# Nanobody substitutions against ribosomal protein uL29

The target is bacterial large ribosomal subunit protein uL29.

Target sequence: MKTFQLRELSEKDLQITLKNNVDALENYRFQHATGQLENYKAVANAKKTIAKVKTLLREKELNINNKKKK

Starting nanobody, numbered sequentially: QVQLQESGGGLVQAGGSLRLSCAVSGSISSFLVMGWYRQAPGKQREFVASIYRSGSAVYRDSVKGRFTISRDNAKNTVYLQMNSLKPEDTAVYYCNADQGGGDDEDDEDDYWGQGTQVTVSS

Computed backbone of the complex, before any changes:
């Protein structure tokens, strides 16, 4: 999932994204350990997505708000 | 191979509704996430909504409350219910299926449909 997609998400939707990617990462790690993982970048990509989502969640929790309308 | 076929687009007045369908020639359970993107003339393709294999859905803020994504595993189809349509929703809508993790970090998704036109007139 690309960064511009993640910036369009609410806090609730970022939590959904986080959960699904964490679950996917766990599955990829098991597949990797058993030699079943075809896409060797899947673990790294999932980690990157998780890190991006955590960063965006932290920004929202720090209440980096915009007070303007629009 | 896997094919995605969109349908349900058309011309509608502002405030109207449309339901888009994306039929998959394979099992939709093989994809981590499926979704809808759109591209208006002269603009970059933008995210609209996605639904995970778990059934969880995420939306861009501008469509939240107006659009609903859903999936039917038995029919291998993903739906986008679009309510309270606005002229700014005018675009070609594309269905997308992502294997999860991607093949490369920034590259195109593996499967895209050919698109269905949605036109919202004032």
């Amino acid at each position: 999932m690309k960064t511009f997609q993640l910036r369009e998400l609410s806090e609730k939707d970022l939590q959904i994204t986080l959960k699904n990617n964490v679950d996917a990462l766990e599955n990829y790690r098991f597949q990797h350990a058993t030699g079943q993982l075809e896409n060797y970048k899947a673990v790294a990509n999932a980690k990157k997505t998780i890190a991006k989502v955590k960063t965006l969640l932290r920004e929202k929790e720090l209440n980096i708000n915009n007070k303007k309308k629009k | 191979q896997v094919q995605l076929q969109e349908s349900g687009g058309g011309l509608v007045q502002a405030g109207g509704s449309l339901r888009l369908s994306c039929a998959v020639s394979g099992s939709i359970s093989s994809f981590l996430v499926m979704g809808w993107y759109r591209q208006a003339p002269g603009k970059q393709r933008e995210f609209v909504a996605s639904i995970y294999r778990s059934g969880s859905a995420v939306y861009r803020d501008s469509v939240k409350g107006r659009f609903t994504i859903s999936r039917d595993n038995a029919k291998n189809t993903v739906y986008l219910q679009m309510n309270s349509l606005k002229p700014e929703d005018t675009a070609v809508y594309y269905c997308n299926a992502d294997q999860g993790g991607g093949d490369d970090e920034d590259d195109e998704d593996d499967y895209w449909g050919q698109g269905t036109q949605v036109t919202v007139s004032s």

Every structure and binding outcome here comes from prediction, and none from measurement.

## S56D

Problem: What happens when S56D puts a negative charge in the binder's CDR2?

Solution: The substitution is predicted to stabilize the complex. S56 only grazes target I16 and N20, whereas D56 packs against I16, hydrogen-bonds to N20 and forms a salt bridge with target K19. A short carboxylate appears well matched to this helical patch. S56D is carried forward.

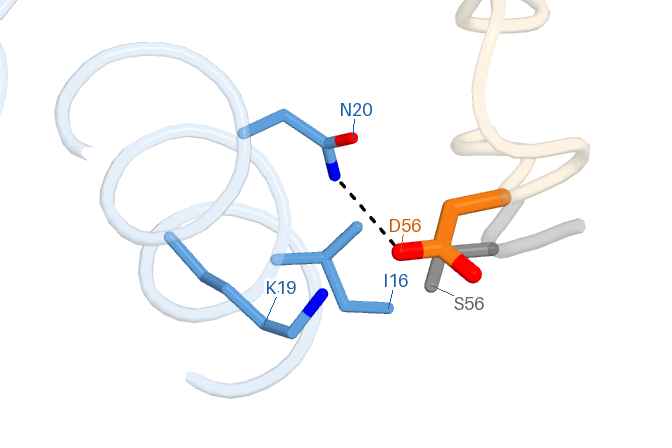
S56D beside target I16, K19 and N20, with the old side chain gray, the new one orange and target residues blue. Here and below, any dashes link polar atoms that lie close in one sampled model; the text counts only contacts that most of the models share.

## L32P

Problem: How does proline fare in CDR1, as L32P?

Solution: The predicted complex is less stable, so L32 stays. Leucine rests against target A24, while proline only brushes target Y28, and binder Y52 loses its hydrogen bond to target N21. These losses may account for the decline.

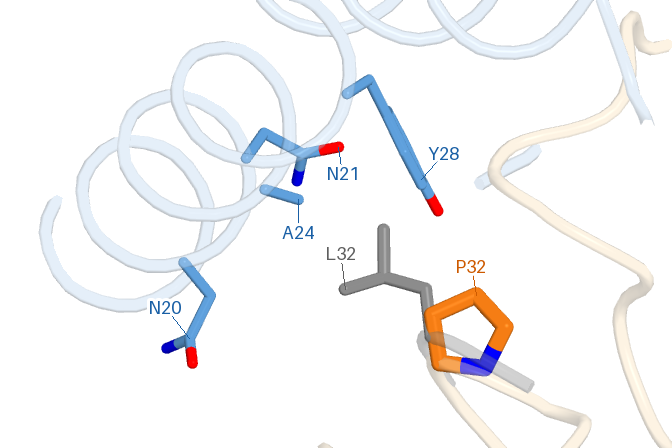
L32P with target N20, N21, A24 and Y28.

## V58I

Problem: V58I enlarges a hydrophobic CDR2 side chain by one carbon. Does that matter?

Solution: Predicted stability is about the same, and V58 stays. Both residues pack against target L9, D13 and I16, so the extra carbon finds no new partner. A backbone hydrogen bond from binder G101 to target N45 appears without evident benefit.

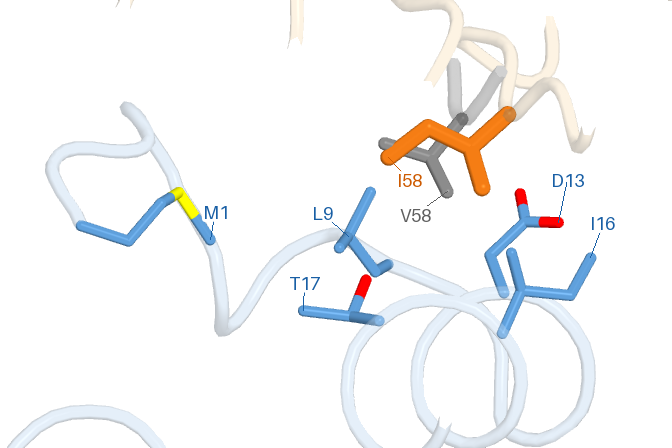
V58I with target M1, L9, D13, I16 and T17.

## E105D

Problem: What follows from shortening an acidic CDR3 side chain with E105D?

Solution: The variant is predicted to leave stability essentially unchanged and is set aside. E105 has no steady contact, and D105 hardly reaches target K2. Keeping the same charge at the edge of the interface probably alters little.

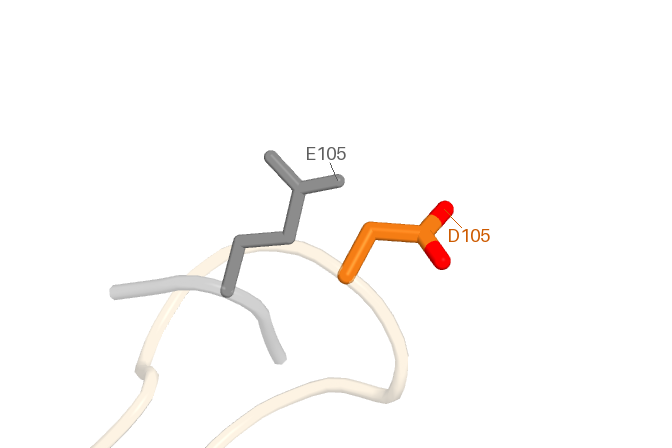
E105D, with no target residue near enough to be drawn.

## M34V and E108P

Problem: What is the joint effect of M34V in CDR1 and E108P in CDR3?

Solution: The pair has no clear effect on predicted stability, and neither is kept. Position 34 makes no steady contact with either side chain. Proline gives up the salt bridge from E108 to target K41, and binder V58 loses its packing against target L9. That bridge may be dispensable, although the paired substitutions could mask each other.

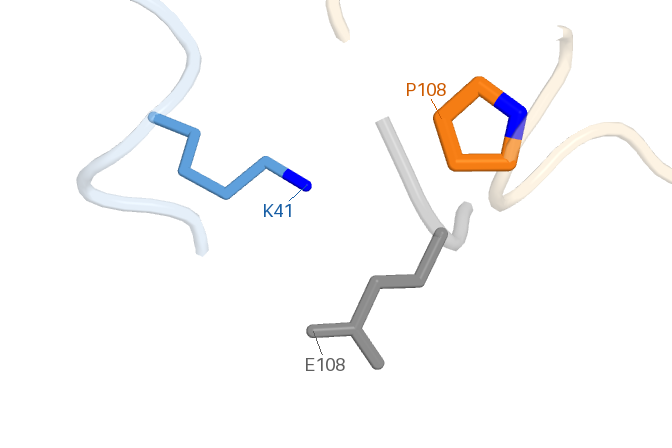
E108P with target K41.

## V58R

Problem: How does the complex respond to a long, positive side chain in CDR2, as V58R?

Solution: V58R is predicted to destabilize it greatly and is dropped. Valine lies against target L9, D13 and I16, but with arginine the binder cannot be placed reliably. Although D13 offers an opposite charge, the partly hydrophobic site probably cannot accommodate so large a charged group.

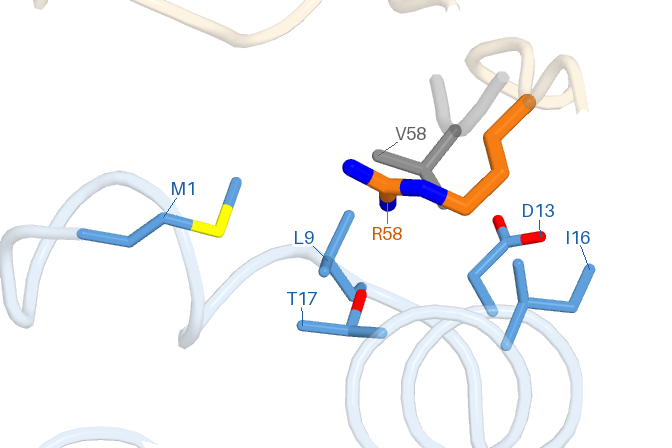
V58R with target M1, L9, D13, I16 and T17.

## G102S

Problem: G102S gives a CDR3 glycine a small polar side chain. What changes?

Solution: Very little changes in predicted stability, so G102 remains. Glycine skims target M1, N45 and T49, while serine forms a backbone-to-backbone hydrogen bond with M1. The backbone of binder G101 also bonds to N45. Added hydrogen bonds need not help, perhaps because they replace bonds to water.

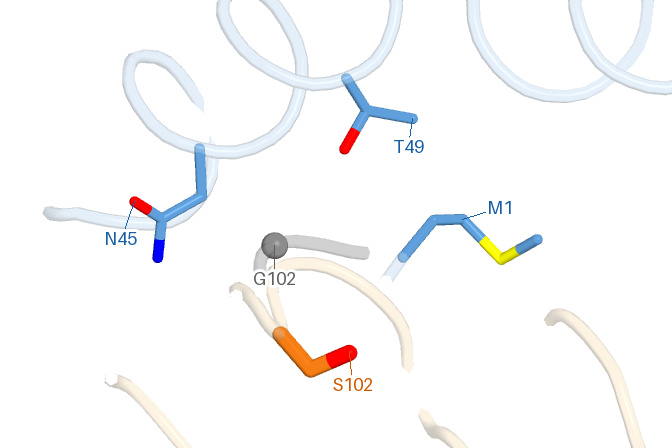
G102S with target M1, N45 and T49.

## L32F and Y52I

Problem: What if L32F adds an aromatic ring to CDR1 while Y52I removes one from CDR2?

Solution: A large destabilization is predicted, and both are discarded. In the best design so far, L32 meets target A24, and Y52 lies against target T17 and N20 while hydrogen-bonding to N21. The variant has no dependable binding geometry. Losing the tyrosine is a plausible cause, but the two effects cannot be separated.

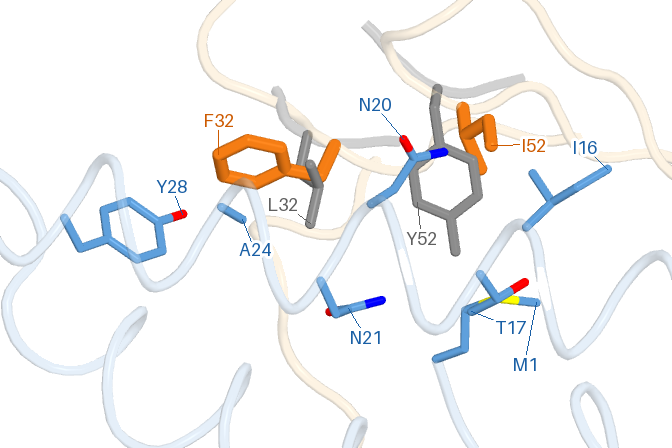
L32F and Y52I with target residues including T17, N20, N21 and A24.

## D56T

Problem: How does a neutral, branched residue compare with the CDR2 aspartate, in D56T?

Solution: Threonine is predicted to destabilize the complex severely, so D56 stays. Packing against target I16 survives, but the K19 salt bridge and N20 hydrogen bond go. Binder Y52, Y59 and K64 also lose hydrogen bonds to target N21, D13 and S10, respectively, and binder D61 comes close to the like-charged D13. New CDR3 contacts with target K48 and T3 do not compensate, suggesting that aspartate helps seat the surrounding interface.

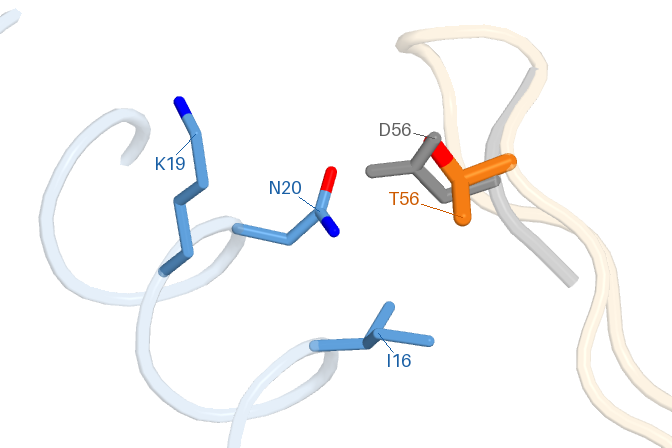
D56T with target I16, K19 and N20.

## D56W

Problem: What does a broad aromatic surface do at the same position, as D56W?

Solution: The modelled complex is far less stable, and D56 again stays. No trustworthy pose emerges, so the new contacts are unknown. Tryptophan cannot form the salt bridge with target K19, and its bulk may crowd target I16 and N20.

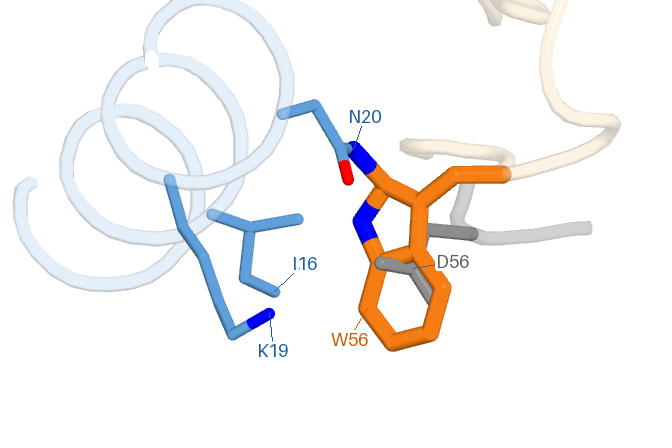
D56W with target I16, K19 and N20.

## V33A and V58I

Problem: What happens when V33A trims a CDR1 side chain alongside V58I in CDR2?

Solution: Together they are predicted to stabilize the complex, and both are carried forward. Position 33 has no steady target contact before or after, and I58 packs against target D13 and I16 but not L9.

The framework contacts shift. Binder Q44 now packs against target F4, binder R60 packs against target E8, and binder D61 makes a backbone-to-backbone hydrogen bond with E8. Meanwhile, binder L32 and Y37 lose packing against target A24 and Q5. Since V58I alone makes little difference, V33A seems to matter, by itself or with I58, perhaps by changing how the binder sits.

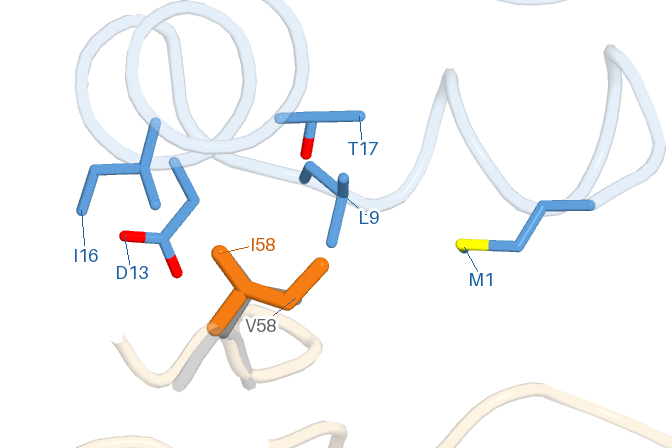
V58I with target M1, L9, D13, I16 and T17.

## L32P beside A33

Problem: With A33 and I58 in the best design so far, what does L32P do in CDR1?

Solution: This time predicted stability holds about level, and proline is not adopted. L32 now only grazes target N20, N21, A24 and Y28, so there may be less to lose, and P32 packs against Y28. Binder R45, Y52 and D61 gain contacts with target Q5, I16 and S10, respectively. A substitution's effect can depend on the sequence around it.

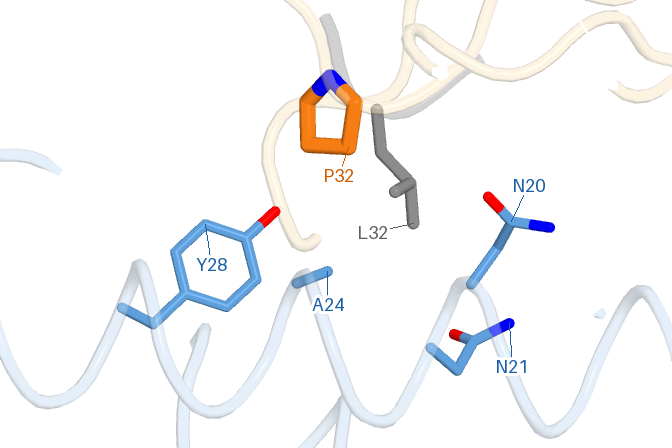
L32P with target N20, N21, A24 and Y28.

## D109G

Problem: D109G removes a charged side chain from the acidic CDR3. What is the result?

Solution: The substitution is predicted to stabilize the complex and is kept. Its own contacts explain little, since aspartate only brushes target K41 and glycine only brushes target N39. Elsewhere, binder L32 regains target A24, binder Y52 packs against target I16, and the backbone of binder R45 hydrogen-bonds to target Q5. Binder E46 also no longer sits close to the like-charged target E8. A more flexible, less charged loop may permit these adjustments.

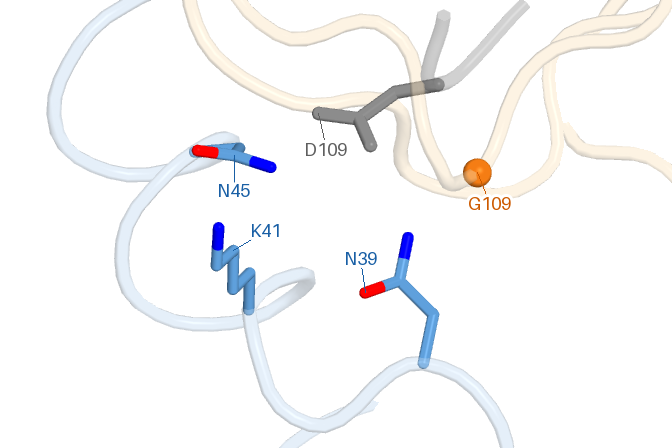
D109G with target N39, K41 and N45.

## G102N

Problem: Does placing an amide in CDR3, with G102N, make a difference?

Solution: The variant is predicted to be about as stable as the best design so far, and G102 stays. Glycine has only a glancing contact with target N45, and asparagine with target M1 and N45. Binder D106 loses its salt bridge to target K41 at no apparent net cost.

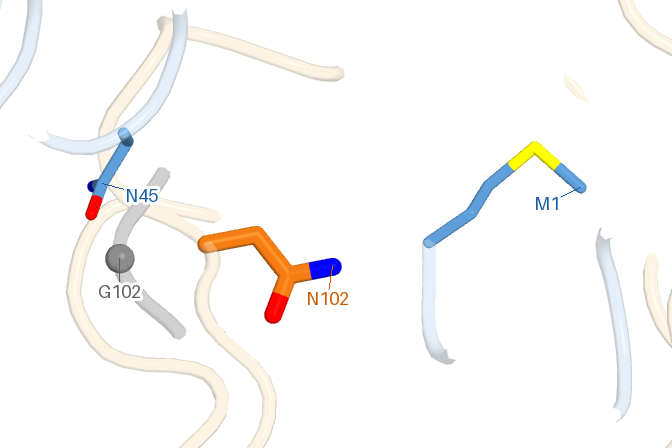
G102N with target M1 and N45.

## Y52M and G101P

Problem: What comes of pairing a flexible side chain in CDR2, Y52M, with a stiffer CDR3 backbone, G101P?

Solution: The pair is predicted to destabilize the complex sharply, and neither is retained. Beforehand, Y52 covers target I16, T17 and N20, while G101 lightly touches target N39 and N45. Afterward, the binder's placement is uncertain. The missing ring, the constrained loop or both could be responsible.

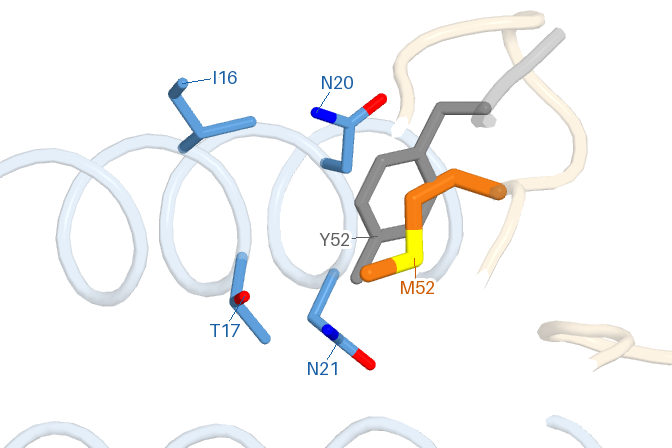
Y52M with target I16, T17, N20 and N21.

## Y52F

Problem: What if Y52F removes only the hydroxyl from that CDR2 ring?

Solution: Predicted stability falls, so Y52 stays. Phenylalanine packs against the same target I16, T17 and N20, so local contacts do not explain the result. Binder L32 and R60 lose packing against target A24 and E8, and binder R45 loses its bond to target Q5. These losses may outweigh new contacts from binder I58 to target L9 and from binder D104 to target T3.

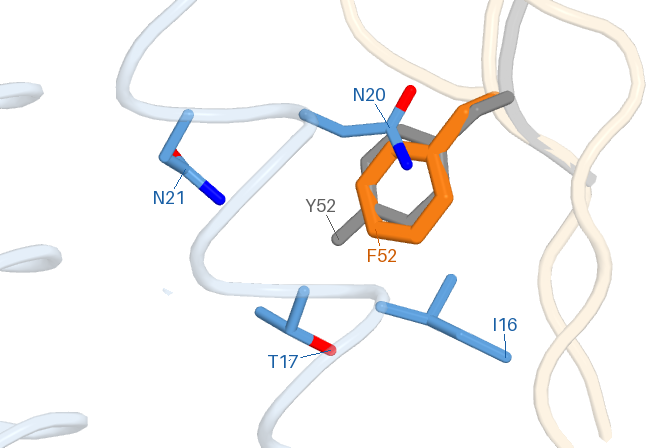
Y52F with target I16, T17, N20 and N21.

## The resulting design

The best design overall carries V33A, S56D, V58I and D109G, and its complex is predicted to be far more stable than the starting one.

Final sequence: QVQLQESGGGLVQAGGSLRLSCAVSGSISSFLAMGWYRQAPGKQREFVASIYRSGDAIYRDSVKGRFTISRDNAKNTVYLQMNSLKPEDTAVYYCNADQGGGDDEDDEGDYWGQGTQVTVSS

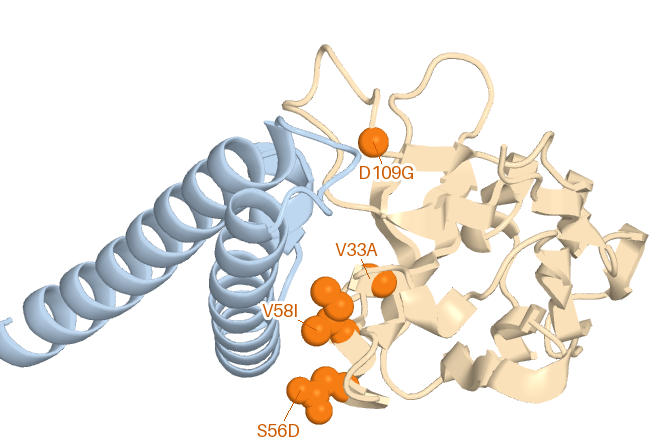
The whole final complex, with the target pale blue, the binder pale orange and side chains that differ from the start as orange spheres.

## What this target wants

The predictions favor a CDR2 fitted closely to the target helix from D13 to N20. Binder position 56 does best with a short acid near target K19 and N20. Position 52 favors tyrosine, even over phenylalanine, and position 58 suits a branched hydrophobic residue, valine or isoleucine.

The binder's framework supports this patch: Q44, R45 and F47 meet the target's N-terminal residues, while R60 and K64 form salt bridges with target E8 and D13. Acidic CDR3 residues pair with target K41, K48 and K52, though individual bridges to K41 seem expendable. Small residues are favored at binder position 109 and, alongside I58, at position 33, probably through indirect effects.

The predictions argue against threonine or tryptophan at binder position 56, arginine at 58 and replacement of Y52. Proline at 32 is neutral at best, and small polar side chains at 102 bring no predicted gain.